Biochemist: Which surface does this minibinder cover on its target, a FAD synthetase family protein from Neobacillus drentensis?

The target sequence: MKIHTFDTLQLSASIVAIGGFDGVHKGHQKLINSASRHAENLQIPFVVYTFDPPPRVFFQEVRLLTPLPEKLNRLRCLGVQHVVIAPFDTLYASRKAGDFHDELQKLNPLGIWVGNDFKYGVKRKGNVDLLKEEFAVHILEPVRCASGEIISSSRIRKLFEDKVQSEAKQLLGWD

The starting binder: MLKKLDEKEFEKALKELEEKLRKVLKELYEKGKAYIYPYDKDGFAVILQDAIFEFRKNGEVEVLDLDDPKSKFKFVIQ

Predicted starting complex, target first:
């Protein structure tokens, strides 16, 4: 696995999965594995584009589930080839949606995989519809646990706060 | 085959190594090829393109070789 700072990686073709991936929980794993399979079928590089801290942690000051080195270790265990890390600070968050698109074009993505609520750019004006204007976008439906509830980092944070560690770990899928 | 240095030669080599490593790490950082992750009061990690070094306050150092998904090396510096 190779780690890159944002706006430094250039590829002739790729499949890209974008997200905060805090915890690399089972929902994230399904997104990443689906995008990885897409890249494998096309025989091109697979890239995970992620943030430190995750945007939700930055904006909402919520508990971080996984420090960046452990997030990277989990991505390594999933067989991710390339990881791009964007330091998510006030400067990065103030970028225009077009700046993000120009950066992504350097990866020459044949497909971009995101969750249905993905937002980017200044004032979060970038969204999936805007991303579709320049890229082939694949949206993964929310992943549900056995009880039918959505697996999310927010739910996992709540479970840890409530000391329900066994259920939180089951939703994460890491020992 | 390696010659063992005396204490003075060893300390001189360490000082030169420290100076050279600082220059290399600074250059890598400025080129966006090194990322420093703080663990608040518990040390820090150095994230390179091909490896992650974790330096803990208790002197433990872990190395993840990112080219080998199963490789992990652990050292203790005292």
């Amino acid at each position: 696995m190779k780690i890159h700072t944002f706006d430094t990686l250039q590829l002739s073709a790729s499949i890209v999965a974008i997200g905060g991936f805090d915890g690399v929980h089972k929902g994230h794993q399904k997104l990443i594995n689906s995008a990885s399979r897409h890249a494998e079928n096309l025989q091109i590089p697979f890239v995970v584009y992620t943030f430190d801290p995750p945007p939700r942690v930055f904006f909402q000051e919520v508990r971080l589930l996984t420090p960046l080195p452990e997030k990277l270790n989990r991505l390594r265990c999933l067989g991710v080839q390339h990881v791009v890390i964007a330091p998510f600070d006030t400067l990065y968050a103030s970028r225009k949606a077009g700046d993000f698109h120009d950066e992504l074009q350097k990866l020459n993505p044949l497909g971009i995989w995101v969750g249905n609520d993905f937002k980017y750019g200044v004032k979060r004006k970038g969204n999936v519809d805007l991303l579709k204007e320049e890229f082939a976008v694949h949206i993964l439906e929310p992943v549900r646990c056995a009880s039918g509830e959505i697996i999310s980092s927010s739910r996992i944070r709540k479970l840890f706060e409530d000391k329900v560690q066994s259920e939180a770990k089951q939703l994460l899928g890491w020992d | 085959m390696l010659k063992k240095l005396d204490e003075k030669e060893f300390e001189k080599a360490l000082k030169e190594l420290e100076e050279k490593l600082r220059k290399v790490l600074k250059e890598l950082y400025e080129k966006g090829k090194a990322y420093i992750y703080p663990y608040d009061k518990d040390g820090f990690a150095v994230i390179l393109q091909d490896a992650i070094f974790e330096f803990r306050k208790n002197g433990e150092v872990e190395v993840l070789d990112l080219d080998d998904p199963k490789s992990k090396f652990k050292f203790v510096i005292q």

Structural biologist: It covers the target's first strand and a neighboring helix. Binder I47 and I52 sit against a hydrophobic patch around target I3 and L72, with target K2, D52 and R76 offering polar contacts nearby. Nothing here is measured; structures and outcomes alike are computed predictions.

Biochemist: Each round mutates the template, the best binder so far. What does L48Y/D50E/K70Q do?

Structural biologist: Predicted binding is greatly reduced, and no reliable pose emerges. Binder loop residue D50 forms a salt bridge with target K2, while L48 and K70 only graze the target. Glutamate keeps the charge but may reach too far, though any of the mutations could be responsible.

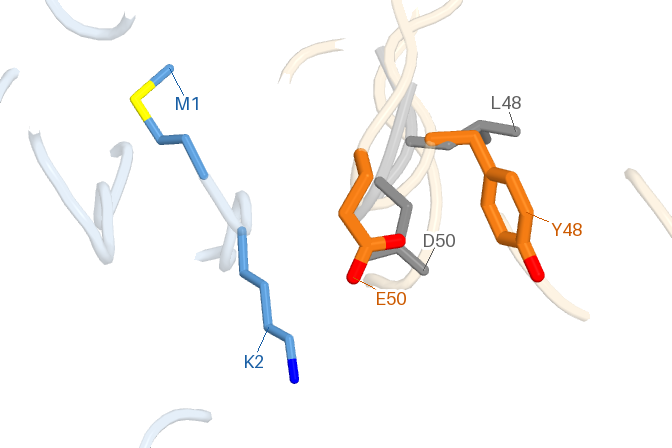
D50E and L48Y near target M1 and K2, with old side chains gray, new ones orange and target residues blue. Dashes in these pictures mark polar contacts in a single prediction; the text counts only contacts that most of the models share.

Biochemist: And D65W/L66A/D67W?

Structural biologist: It comes out behind in the prediction, with its placement uncertain. In the template's loop, L66 rests against target M1 and I3, and D67 pairs with target K2. Alanine offers less hydrophobic surface and tryptophan has no charge, so both contacts plausibly suffer.

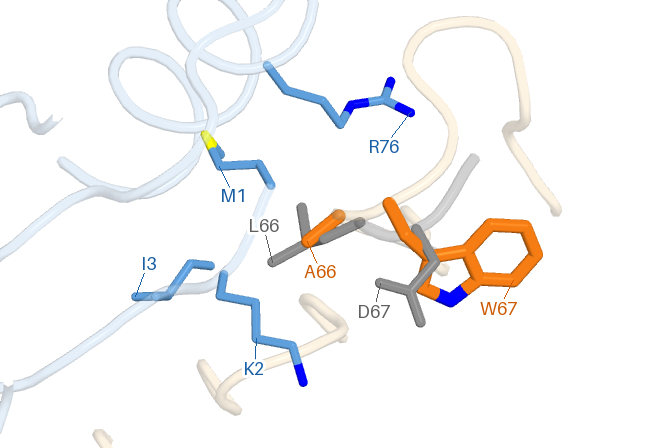
L66A and D67W with target M1, K2, I3 and R76.

Biochemist: What about Y37S/E54F/D65A?

Structural biologist: Predicted affinity falls, and the binder finds no dependable position. Y37, on its first strand, lies across target D52, P67, L68 and P69. Serine cannot cover that area, making it a likelier cause than the peripheral mutations at 54 and 65.

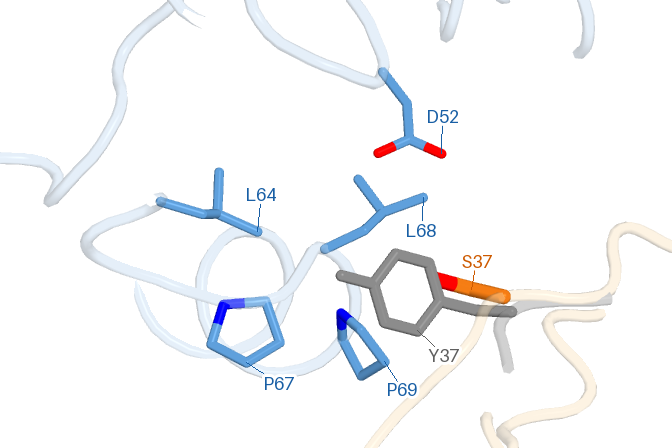
Y37S with target D52, L64, P67, L68 and P69.

Biochemist: How does L48M/E54P/P69S fare?

Structural biologist: It is predicted to be severely damaging, leaving no trustworthy complex. Binder P69 makes a backbone hydrogen bond to target R76, and serine may loosen that loop. Proline at 54 could also distort the binder's third strand.

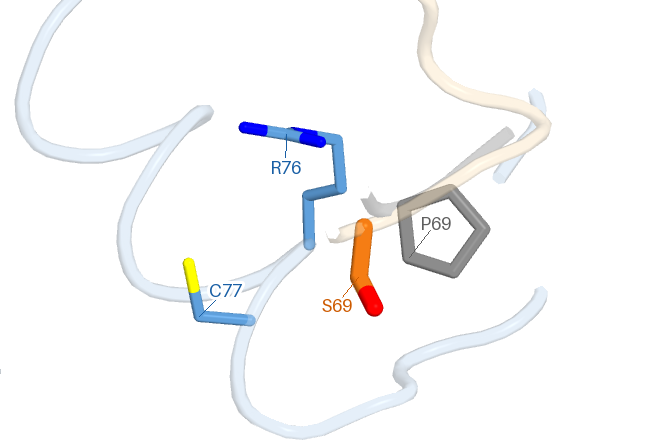
P69S beside target R76 and C77.

Biochemist: Next is Y39M/L64E.

Structural biologist: The pair is predicted to be deleterious, and the docking is unresolved. Binder Y39 lies against target P67 and P69, and binder L64 against target N73. Aromatic rings suit proline surfaces, so losing the ring may matter, as may putting a charge in leucine's place.

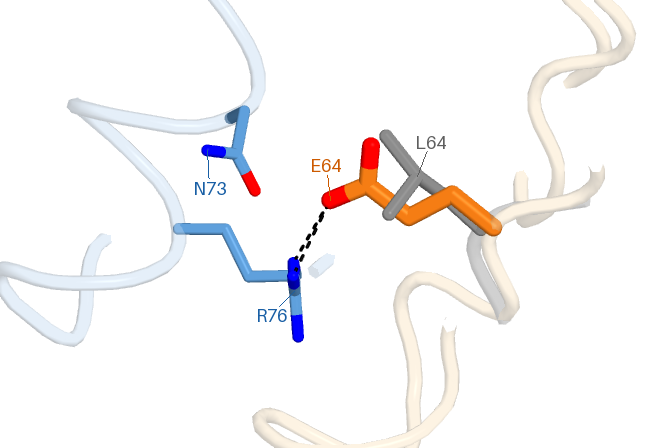
L64E beside target N73 and R76.

Biochemist: What happens with G32F/K33H/Y35R?

Structural biologist: Predicted binding is reduced, with no clear pose. Binder G32 bonds through its backbone to target T5, while Y35 hydrogen-bonds to target D52 and touches target L68. Arginine could in principle pair with the aspartate, but may cover the leucine poorly; phenylalanine may also strain the glycine's loop.

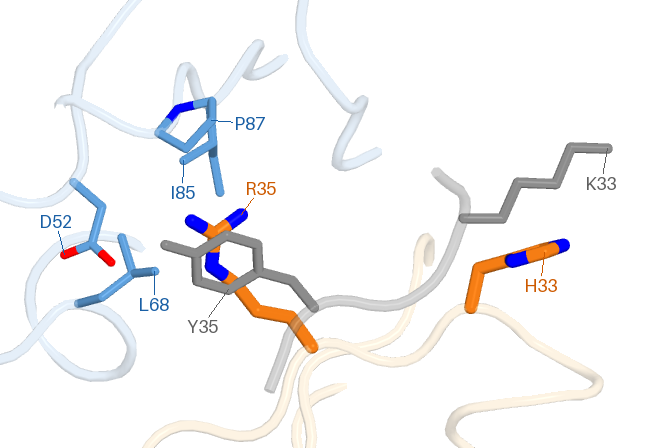
Y35R and K33H near target D52, L68, I85 and P87.

Biochemist: And Y37E/A45H?

Structural biologist: Predicted affinity falls sharply, and the arrangement is uncertain. Glutamate would replace the binder's broad ring with a negative charge near target D52. Histidine may be too bulky where A45, on the binder's second strand, meets target P69.

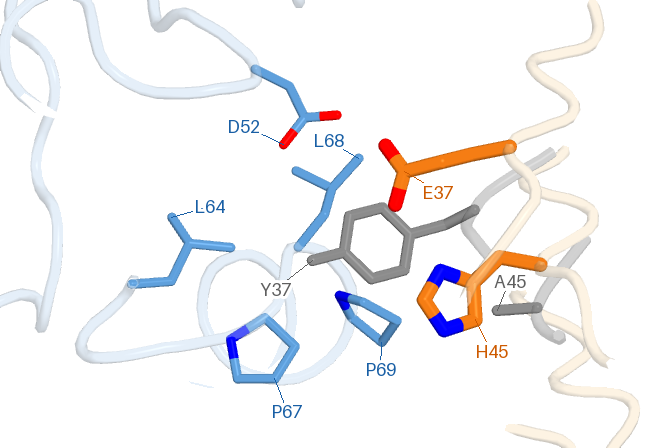
Y37E and A45H with target D52, L64, P67, L68 and P69.

Biochemist: What does M1K/L21S/V63K give?

Structural biologist: Predicted binding is greatly improved, and this becomes the template. None of these binder positions had a steady target contact. Now K1 brushes target T5 and T8, and binder L66 also reaches target R76, while S21 in a helix and K63 in a strand still make no lasting contact. That hardly explains so large a gain; an indirect effect on the binder's fold is possible.

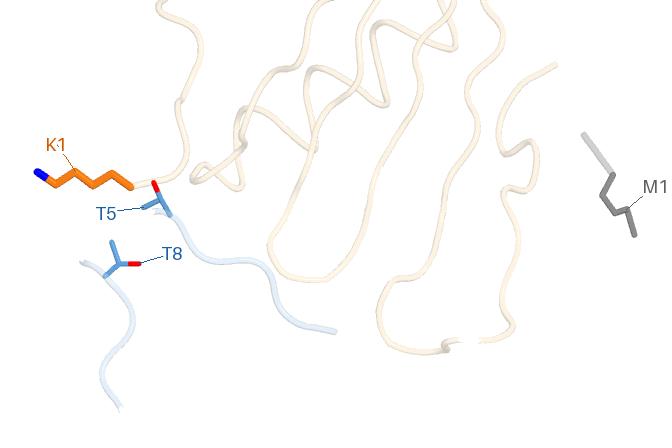
M1K near target T5 and T8, with the old binder superposed on the new pose.

Biochemist: On that template, what about Y39W/E54D?

Structural biologist: It comes out behind in the prediction. Binder W39 touches target P67 and P69, where the tyrosine in this template reaches only P67. However, D54 loses a faint contact with target P69, and the binder's own P69 loses its bond to target R76. Extra aromatic contact does not guarantee a gain.

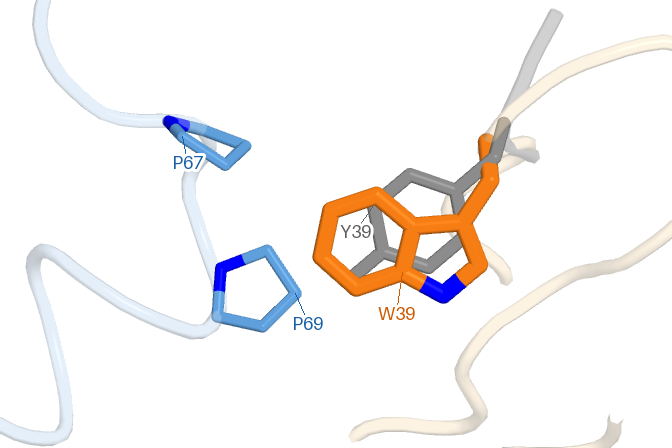
Y39W against target P67 and P69.

Biochemist: And Y37F/L66M/S71W?

Structural biologist: These are predicted to be highly deleterious, with no credible pose. Binder S71 hydrogen-bonds to target R76 through backbone and side chain, which tryptophan is unlikely to reproduce. The other mutations look conservative, but Y37's hydroxyl or L66's branched shape could matter too.

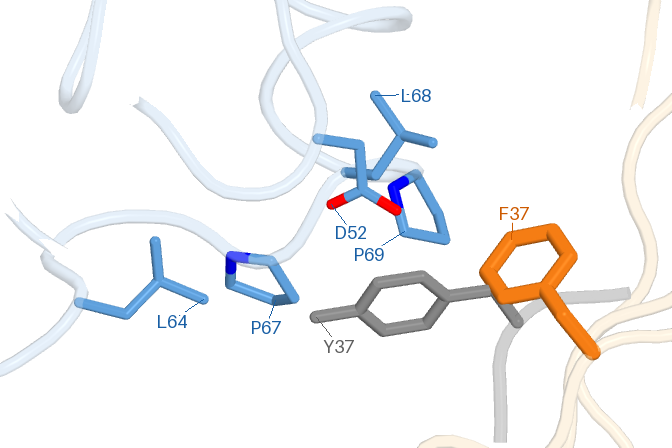
Y37F, superposed on the earlier pose, with target D52, L64, P67, L68 and P69.

Biochemist: How about Y37M/A45G/D68N?

Structural biologist: Predicted binding is much reduced, and the binder has no settled position. Methionine and glycine would both thin the packing around target P69. Binder D68 bonds to target R76 through its backbone, which asparagine retains, though the lost charge might weaken attraction to the arginine.

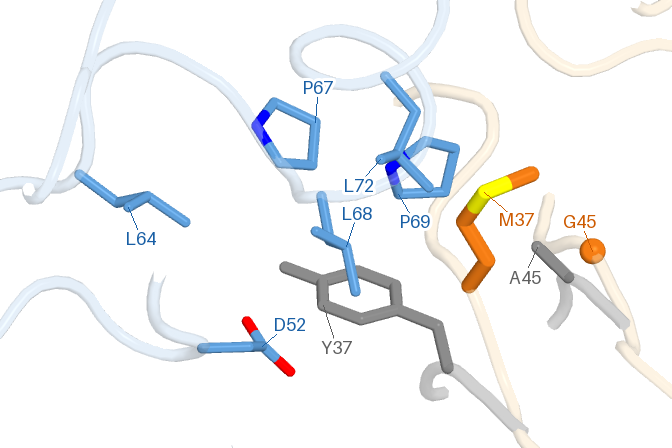
Y37M and A45G, superposed on the earlier pose, with target D52, L64, P67, L68, P69 and L72.

Biochemist: What follows from L2E/Y35M/E54D?

Structural biologist: Predicted affinity falls. Binder M35 touches target I85, giving up the tyrosine's hydrogen bond to target D52 and contact with target L68. Binder E2 and D54 make no steady contact, and binder L66, D68 and P69 let go of target R76. The loss may therefore be spread across the interface.

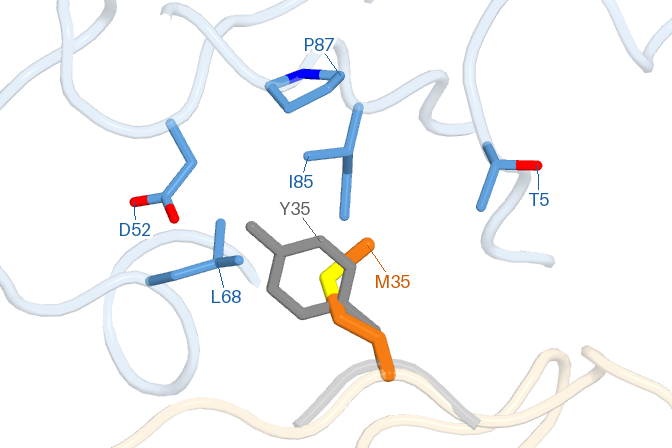
Y35M with target T5, D52, L68, I85 and P87.

Biochemist: And L66I/P69S?

Structural biologist: The combination is predicted to be damaging. Binder I66 keeps leucine's contacts, including the backbone bond to target M1. But binder residues 68, 69 and 71 all lose their backbone bonds to target R76, suggesting that proline's rigidity helps hold this loop, although P69S is never tested alone.

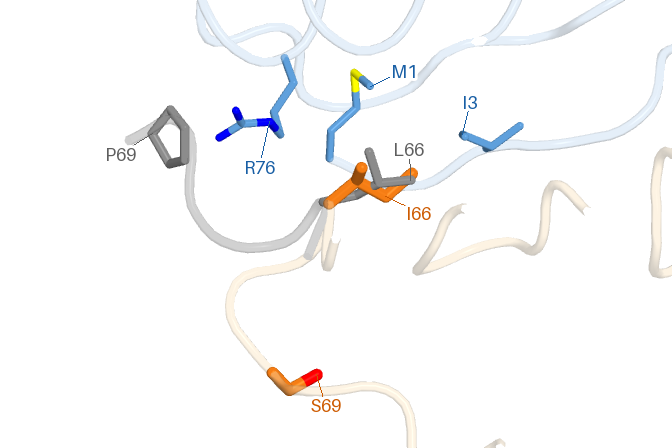
L66I and P69S with target M1, I3 and R76.

Biochemist: What does L64S/L66F/D68V do?

Structural biologist: It comes out far behind in the prediction, without a convincing pose. Binder L64 lies against target N73 and R76, a surface serine would leave largely uncovered. Phenylalanine may crowd target M1 and I3, and valine may reshape the binder loop beside target R76.

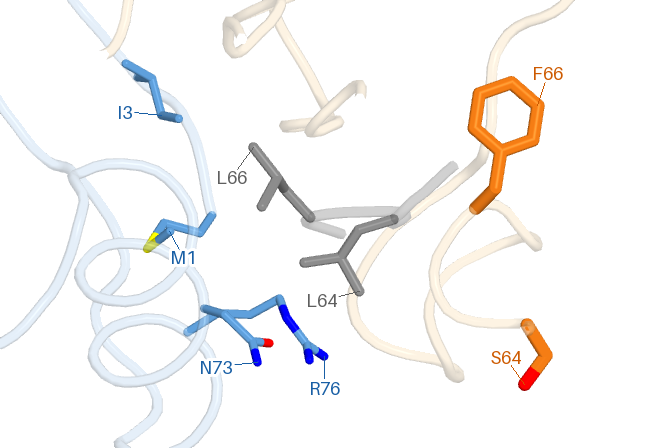
L66F and L64S, superposed on the earlier pose, with target M1, I3, N73 and R76.

Biochemist: And K1M/E62K?

Structural biologist: Predicted affinity rises substantially, making this the template. Where lysine only skimmed the target, binder M1 settles against target P53 and D89, and binder L2 gains a backbone bond to target D52. Binder F73 gains one to target N73, though binder L66 and P69 release target R76. The starting design also had M1, without these contacts, so context probably matters; K62, on the binder's fourth strand, has no steady contact but may contribute indirectly.

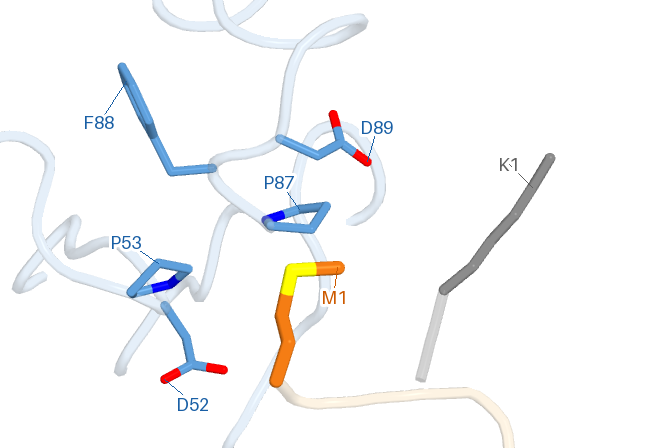
K1M near target D52, P53, P87, F88 and D89, with the old binder superposed on the new pose.

Biochemist: What about Y35N/K70W/S71Q?

Structural biologist: Predicted binding is strongly reduced, and the pose becomes unreliable. Binder Y35 now leans on target T5, which the smaller asparagine may not reach. Glutamine may be too long to preserve S71's bonding to target R76, especially beside a bulky W70.

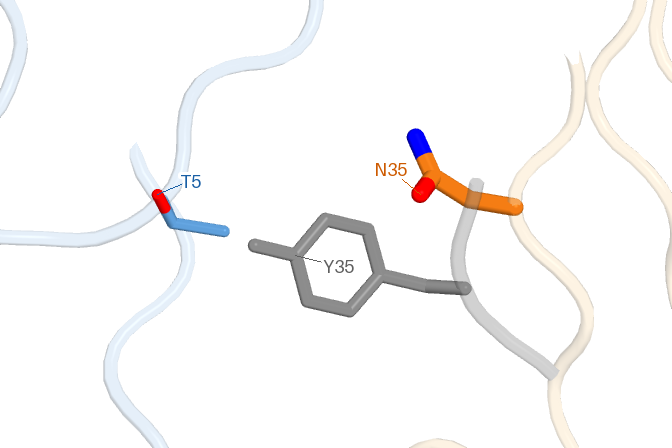
Y35N, superposed on the earlier pose, beside target T5.

Biochemist: And K41N/E54Y?

Structural biologist: Predicted binding is essentially unchanged, so the template stays. Binder Y54 adds contact with target P69, while N41, like the lysine, stays clear. Some contacts with target R76 return, but others with target I3, D52 and N73 disappear, perhaps cancelling the gain.

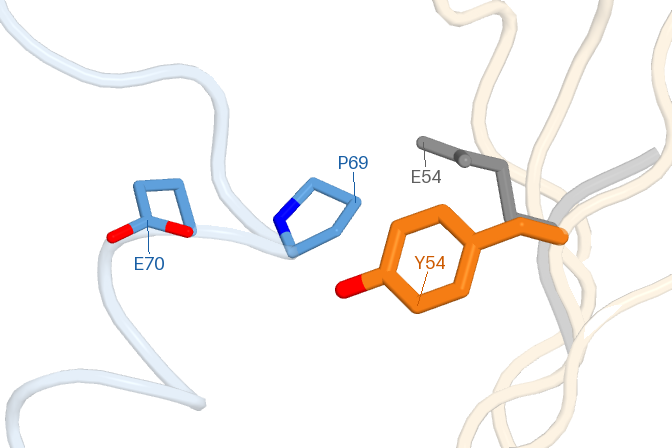
E54Y beside target P69 and E70.

Biochemist: Which design is best overall?

Structural biologist: The one carrying L21S/E62K/V63K, with M1 restored. It comes out far ahead of the start in the prediction, with a confidently modelled interface, yet none of those substituted residues steadily touches the target.

Its sequence: MLKKLDEKEFEKALKELEEKSRKVLKELYEKGKAYIYPYDKDGFAVILQDAIFEFRKNGEVKKLDLDDPKSKFKFVIQ

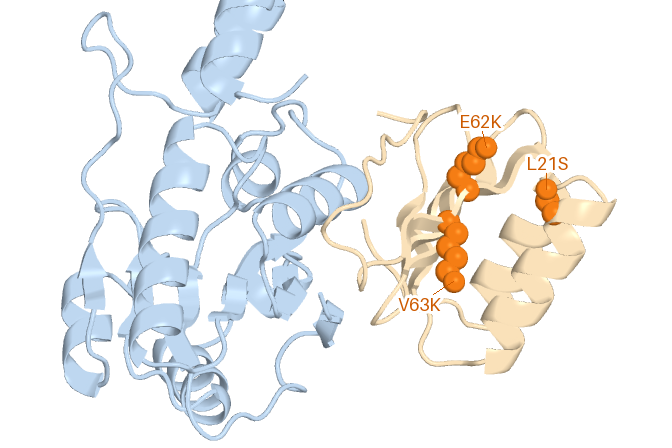
The final complex, with the target pale blue, the binder pale orange and side chains differing from the start as orange spheres.

Biochemist: So what does this target want from a binder?

Structural biologist: The predictions favor a hydrophobic center: binder I47, I52 and L66 over target I3 and its surroundings, with tyrosines at 37 and 39 and a small A45 around target P67 and P69. Binder M1, L2 and Y35 extend that cover, as do L64 and F75 along the target's helix. Around it, they favor backbone pairing from binder Q49 and L66 to the target's first residues, an acidic D67 for target K2, and a loop with D68, a rigid P69 and a small, polar S71 beside target R76.

Because mutations always come in groups, individual preferences remain inferences. Still, the predictions argue against replacing binder Y35 or Y37, reshaping L64 or L66, and loosening or crowding the loop from 68 to 71.